Client: A tryptophan on one of the target's strands stands out at this site. The target is a nuclear transport factor 2 family protein from Pedobacter, possibly one domain of it, and the binder is a nanobody.

Target: MKKLLIILFVFTLFCNSSFGQYAQTVKETATAMLKAKDKKDYDTYVDYFYPGDIKMRGGKAAFIKQIQENDKQAQLMGFNINKKESLGKVSKIYKAGKELHCTIEWNIRKGRFISRWHMFGVSGDQGKTWKFILTAGLTPSQVQAMVPKFNQALTWVDYNEEI

Starting nanobody: QVKLQQSGGGLVQPGGSLRLSCAASESIFILNAMGWYRQAPGNQRELVATINDGGRTKYADSVKGRFTISRDNAKNTVYLQMNNLEPGDTAVYYCNLFVDNPFPVILEYWGQGTQVTVSS

Backbone model:
Amino acid sequence: MKKLLIILFVFTLFCNSSFGQYAQTVKETATAMLKAKDKKDYDTYVDYFYPGDIKMRGGKAAFIKQIQENDKQAQLMGFNINKKESLGKVSKIYKAGKELHCTIEWNIRKGRFISRWHMFGVSGDQGKTWKFILTAGLTPSQVQAMVPKFNQALTWVDYNEEI
Amino acid sequence: QVKLQQSGGGLVQPGGSLRLSCAASESIFILNAMGWYRQAPGNQRELVATINDGGRTKYADSVKGRFTISRDNAKNTVYLQMNNLEPGDTAVYYCNLFVDNPFPVILEYWGQGTQVTVSS
Repeated sequence: MKKLLIILFVFTLFCNSSFGQYAQTVKETATAMLKAKDKKDYDTYVDYFYPGDIKMRGGKAAFIKQIQENDKQAQLMGFNINKKESLGKVSKIYKAGKELHCTIEWNIRKGRFISRWHMFGVSGDQGKTWKFILTAGLTPSQVQAMVPKFNQALTWVDYNEEI
Repeated sequence: QVKLQQSGGGLVQPGGSLRLSCAASESIFILNAMGWYRQAPGNQRELVATINDGGRTKYADSVKGRFTISRDNAKNTVYLQMNNLEPGDTAVYYCNLFVDNPFPVILEYWGQGTQVTVSS
């Protein structure tokens, strides 16, 4: 009686923890990624990217150079310094063969306006670690080309709103 | 996909004025920087003017005091008012939209081009 109740209780906690643990791990990983970006620690920042995305950009060293050039471009264009970046909602977690797939919001706030963007998240180890693809300017079929097992049930829409 | 539709331009005598317009198909205008570039035959494309998401402007030295860039966020449109035009202003003028985003991706769009001809 006591052993069976203990096993059932542990099993119930484990099942609930597993589902919530996926979403929590995605958010923790993306938070660490944002922190690396804020510090301009681009060596660490780039390691959060899906390997196929890094390869498409010419490898890690070339990608870091591109990031630094983009920072320079943004400075030359004089973008508003009052912007804040934050993470938002994690989507449902989808199975795609041995992979797990989701999206996470990555947002820019400038005063009364918020711009909501998305990253595509991939785990190849049952949600223990996550790698991301930037979806800005990409279609689902362009993501499919990079991630052959891409789950077509995942969609995202980048949008702006006034708060 | 954001599309930029340009209008205005044409043939004008030296000392004349023209107003170029560039309308964006999407309403994400407030979070963007826009600009005007020009390219004369045989030359590289050069910056003419920019206006950022906060309304701050920059001008090439060759057009300062003669050209004014402005934006109408309600119409998703940027304008270039060109006064005291000179033959050296003859070029194809291109509108540019640079989209601020949280990623290390350059998101920019170009209009189709508008011919401006200043002929004595």

Consultant: That is target Trp117, which meets the nanobody's CDR3. Both chains are numbered sequentially, without an antibody scheme. Every structure and outcome here is computed rather than measured. Each mutant is compared with the reference, the best design so far. Replacements are always in the binder, and the partners they touch belong to the target.

Client: What does Leu31Val + Asp100Arg do?

Consultant: It is predicted to destabilize the complex greatly. In CDR1, Leu31 lies against Lys110 and Ser115, while Asp100 in CDR3 forms salt bridges with Lys83 and Lys110. Arginine would plausibly repel those lysines, but the mutant cannot be placed reliably, so its contacts are unknown.

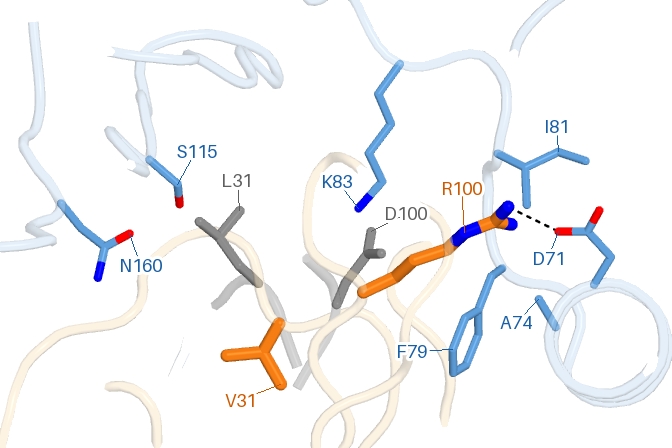
Leu31Val + Asp100Arg near target Phe79, Lys83 and Ser115, with old side chains gray, new ones orange and target residues blue. Dashes in these pictures mark polar contacts in a single prediction; the text counts only contacts that most of the models share.

Client: And Ile30Val + Lys58Asn, in CDR1 and CDR2?

Consultant: Predicted stability hardly moves, so neither is kept. Valine preserves the contact of Ile30 with Phe113. Lys58 only grazes Leu76, so little is lost when asparagine finds no lasting partner.

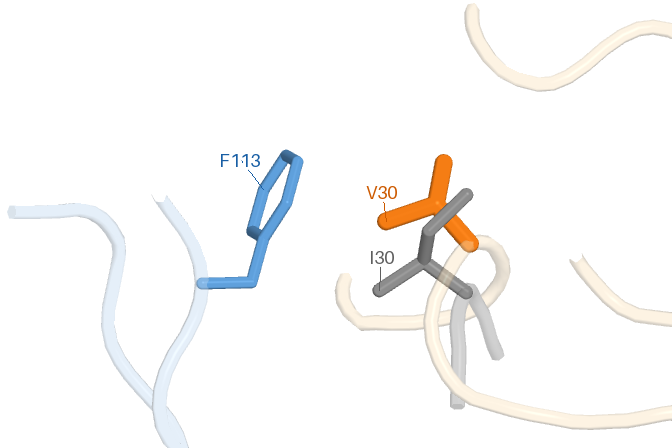
Ile30Val beside target Phe113.

Client: How about Lys58Ile + Pro104Gly?

Consultant: This pair is predicted to stabilize the complex and becomes the reference. Ile58 settles against Leu76, a natural hydrophobic match. Gly104 gives up the proline's packing on Phe63, Ile67 and Leu134, while binder Phe29 gains Trp117, Asp158 and Asn160. Glycine may let CDR3 relax, though either replacement could be responsible.

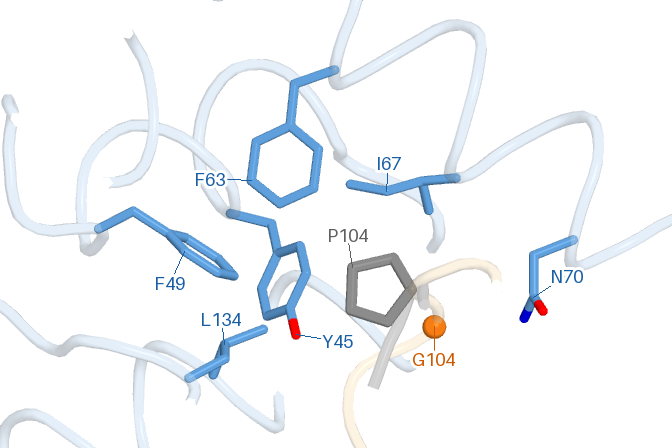
Pro104Gly among target Phe63, Ile67, Asn70 and Leu134.

Client: What about Asn32Lys + Ala33Phe in CDR1?

Consultant: A large destabilization is predicted. Lys32, like the asparagine, makes only glancing contact. Phe33 adds Phe79 to the alanine's contact with Met77, but binder Phe29 loses Trp117 and Asp158, and binder Ile28 loses its backbone hydrogen bond to Asn160. The added bulk may displace the loop.

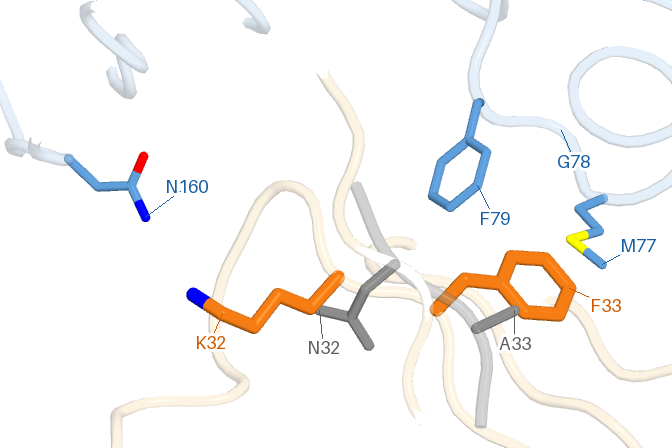
Asn32Lys + Ala33Phe near target Met77, Phe79 and Asn160.

Client: Suppose we take Ile58Leu + Gly104Pro.

Consultant: That is predicted to destabilize the complex. Leu58 still touches Leu76, and proline recovers Phe63, Ile67 and Leu134. However, the backbone of binder Phe103 trades its hydrogen bond with Tyr45 for one with Asn70. I infer that loop shape matters more than the proline's packing, although the leucine may contribute.

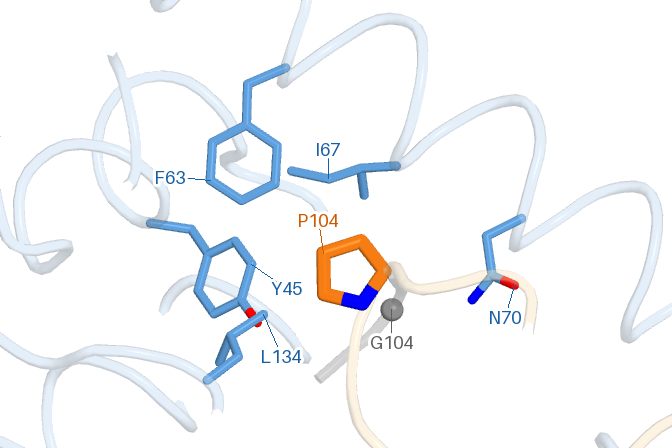
Gly104Pro near target Tyr45, Phe63, Ile67 and Asn70.

Client: And Phe98Arg + Asn101Thr, both in CDR3?

Consultant: Together they are predicted to stabilize the complex, and both join the reference. Phe98 rests on Gln73 and Phe79, whereas the long arginine lies along Met77 and hydrogen-bonds to the Asn70 backbone. Thr101 keeps the asparagine's contact with Trp117. CDR1 also adjusts, with binder Ser27 bonding to Asn160. The credit cannot be divided.

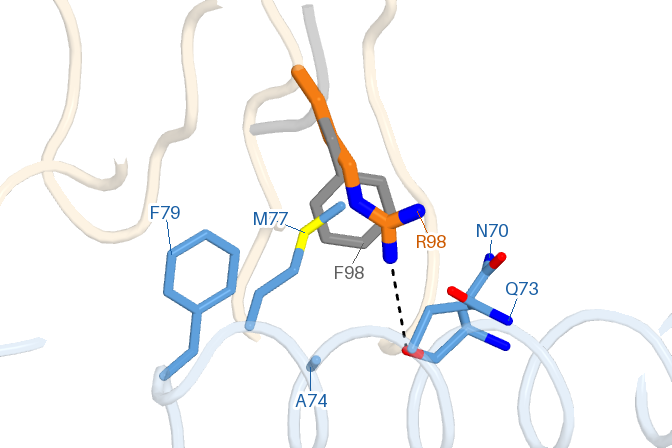
Phe98Arg near target Asn70, Gln73, Met77 and Phe79.

Client: Where does Ile30Leu + Arg98Pro lead?

Consultant: To a much less stable predicted complex. Ile30 packs along Ile108, Arg109 and Lys110, with a backbone bond to Ser115; leucine touches Phe113 instead. Pro98 meets Phe79 but loses Met77 and the Asn70 bond. Proline also restricts the backbone, which may disturb the base of CDR3.

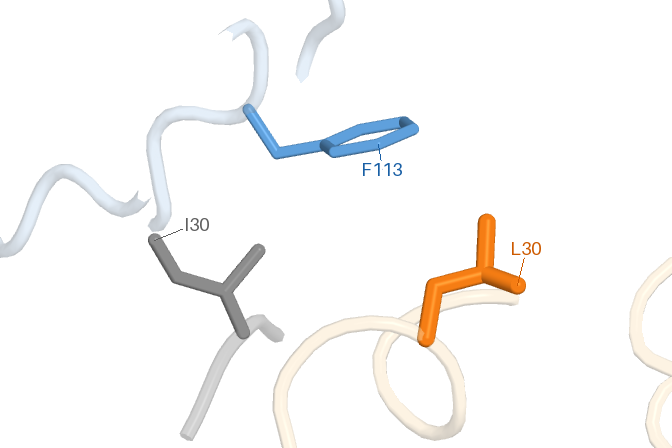
Ile30Leu beside target Phe113, with the old binder overlaid on the new pose.

Client: What happens with Ser27Arg + Thr101Ser?

Consultant: The prediction is that it destabilizes the complex. Arg27 merely brushes Phe113 and Asn160, giving up the serine's hydrogen bond. Ser101 still meets Trp117, but without threonine's methyl group. Either loss could matter.

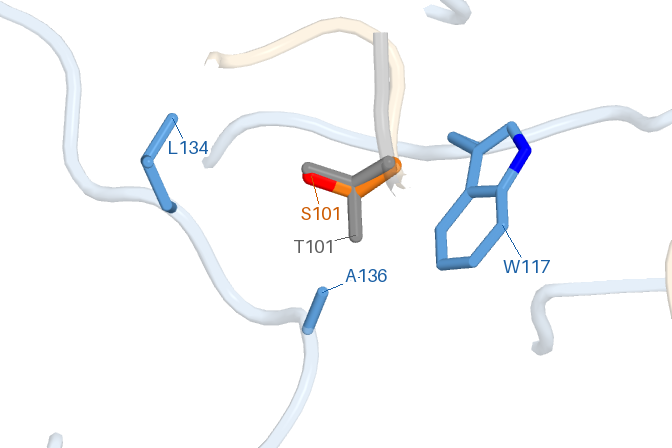
Thr101Ser near target Trp117, Leu134 and Ala136.

Client: And two aromatics, Leu31Tyr + Thr101Phe?

Consultant: They are predicted to destabilize the complex severely. Tyr31 keeps the leucine's partners, Lys83 and Ile108, adds Phe79 and Lys110, and bonds to the backbone from Ile81 to Lys83. Phe101 reaches beyond Trp117 to Leu134 and Ala136. Yet binder Pro102 loses Glu85 and its backbone bond to Lys37, so a ring may be crowding CDR3.

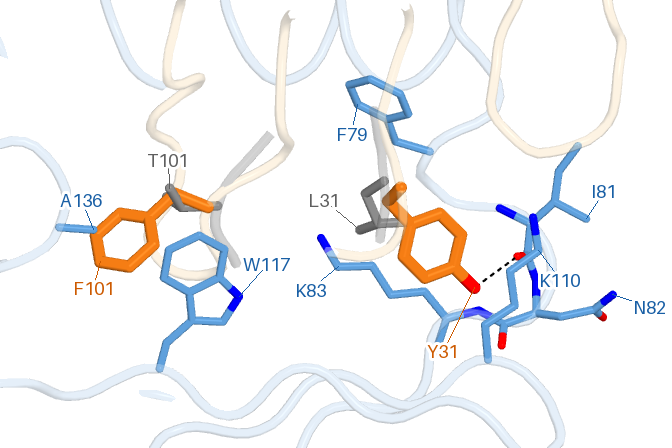
Leu31Tyr + Thr101Phe near target Phe79, Lys83, Trp117 and Ala136.

Client: How does Ala33Thr + Arg98Phe compare?

Consultant: Predicted stability falls. Thr33 packs against Phe79, which alanine scarcely reaches. Phe98 retains Met77 but cannot make the hydrogen bond to Asn70. That loss or the larger residue at 33 could be the cause.

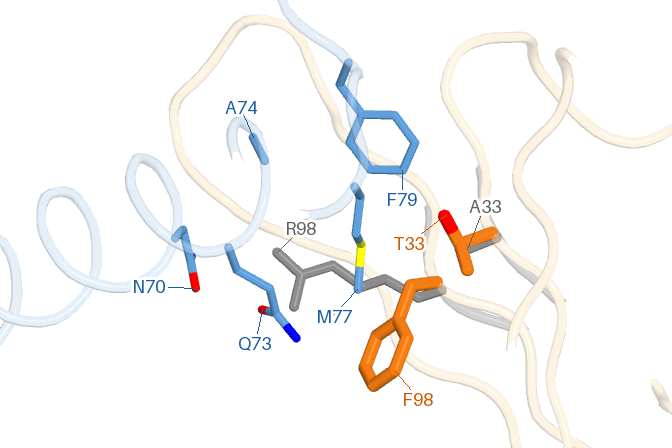
Ala33Thr + Arg98Phe near target Asn70, Met77 and Phe79.

Client: What of Val99Thr + Leu107Thr in CDR3?

Consultant: Strong destabilization is the prediction. Val99 and Leu107 both press on Trp117, and Leu107 also on Ala136. The threonines make only faint contact, and binder Phe103 loses Trp117 too. The tryptophan's broad ring probably needs this nonpolar cover.

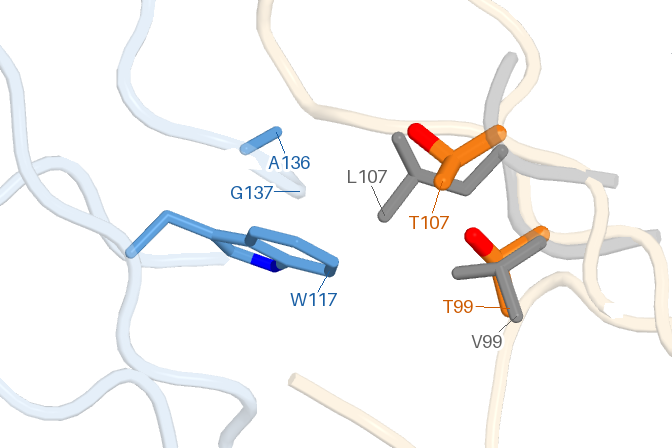
Val99Thr + Leu107Thr beside target Trp117, Ala136 and Gly137.

Client: Then Pro102Leu + Leu107Phe?

Consultant: This is predicted to destabilize the complex substantially. Leu102 keeps the proline's Lys37 bond and its packing on Glu85, Trp106 and Ile108, while Phe107 lies on Ala136 and Gly137. Both lose Trp117, as does binder Phe103. Being hydrophobic seems insufficient without the shape to fit.

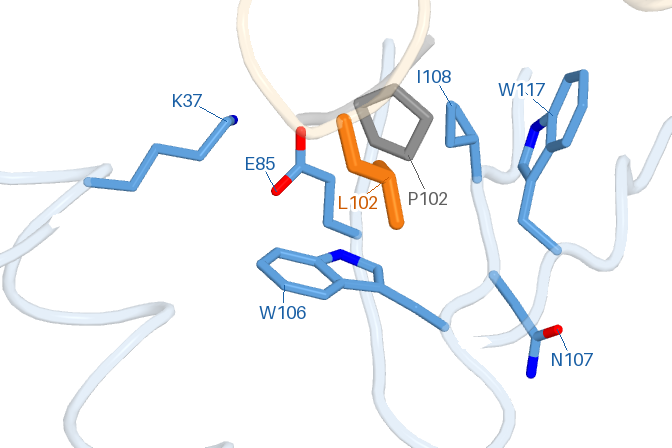
Pro102Leu among target Lys37, Glu85, Trp106, Ile108 and Trp117.

Client: And Arg98Ile + Pro102Gln?

Consultant: The complex is predicted to be about as stable as before, so the reference stays. Ile98 exchanges the Asn70 bond for packing across Gln73, Met77 and Phe79. Gln102 leaves Glu85, Trp106 and Trp117, but keeps the Lys37 bond and adds one to Lys83. Neither original residue looks indispensable, although a gain and a loss could be cancelling.

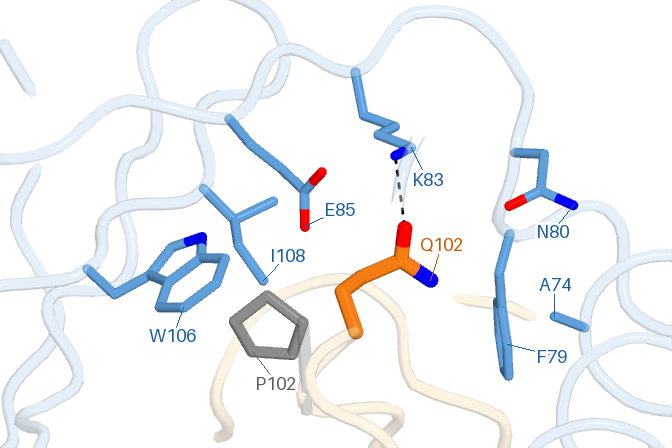
Pro102Gln near target Lys83, Glu85, Trp106 and Ile108.

Client: What does Asn52Tyr + Val105Pro give?

Consultant: It is predicted to destabilize the complex sharply. In CDR2, Asn52 bonds to the Met77 backbone and touches Phe79, while tyrosine only leans on Met77. In CDR3, Pro105 keeps the valine's contact with Leu134 but loses Phe63. Both losses are plausible causes.

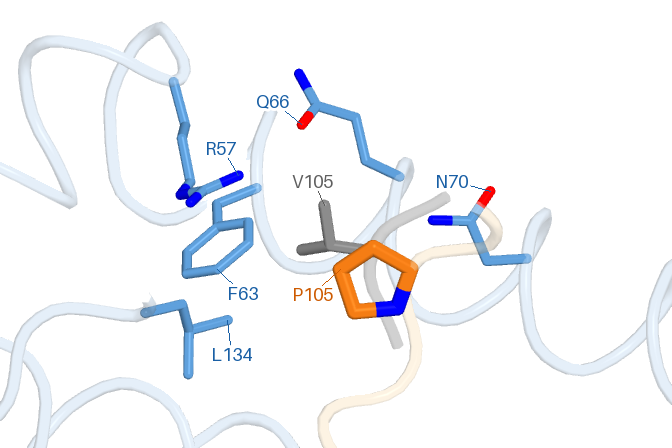
Val105Pro near target Phe63, Asn70 and Leu134.

Client: How about Leu31Tyr + Arg98Lys?

Consultant: Predicted stability is essentially unchanged, and neither is carried forward. Tyr31 again adds Phe79 and Lys110, now bonding to the Arg109 backbone. Lys98 lies on Gln73 and Met77 without the Asn70 bond. Since tyrosine is tolerated here, Phe101 is the likelier problem in their earlier pairing.

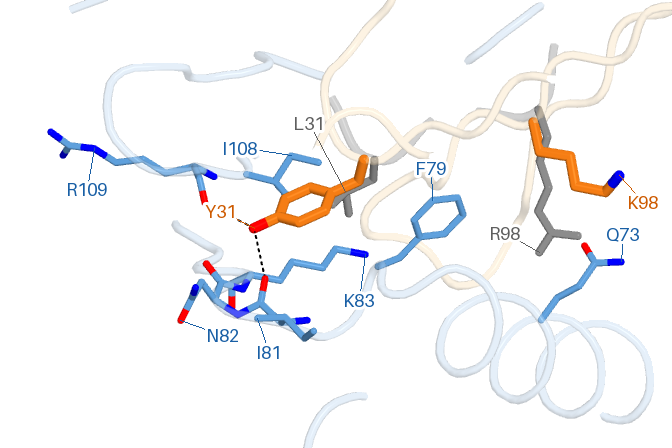
Leu31Tyr + Arg98Lys near target Gln73, Phe79, Lys83 and Arg109.

Client: Which design comes out best overall?

Consultant: The one carrying Lys58Ile + Phe98Arg + Asn101Thr + Pro104Gly. It is predicted to form a far more stable complex than the starting nanobody, with moderate confidence in the modelled interface.

Final nanobody: QVKLQQSGGGLVQPGGSLRLSCAASESIFILNAMGWYRQAPGNQRELVATINDGGRTIYADSVKGRFTISRDNAKNTVYLQMNNLEPGDTAVYYCNLRVDTPFGVILEYWGQGTQVTVSS

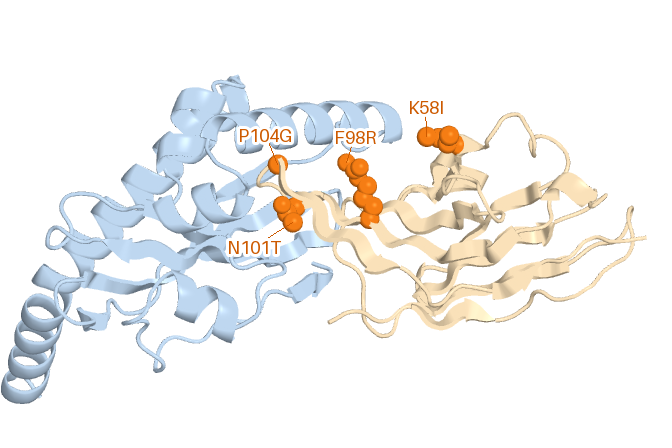
The whole final complex, with the target pale blue, the binder pale orange and side chains that differ from the start as orange spheres.

Client: So what does this target want from a binder?

Consultant: The predictions favor close, mostly nonpolar cover for target Trp117, supplied by binder Phe29, Val99, Thr101, Pro102, Phe103 and Leu107. In CDR3 they also favor a flexible Gly104 and a hydrophobic Val105 against target Phe63 and Leu134. Binder position 98 needs to reach target Met77, and arginine, lysine and isoleucine all appear workable.

Around that core, they favor binder Ile30 along target Ile108, acidic Asp53 and Asp100 near the target's lysines, and small hydrogen-bonding side chains at binder 27 and 52, facing target Asn160 and the Met77 backbone.

They argue against positive charge at binder 100, bulky rings at 33, 52, 101 or 107, polar residues at 99 and 107, and proline at 98, 104 or 105. All these replacements come in pairs, so each single preference is an inference.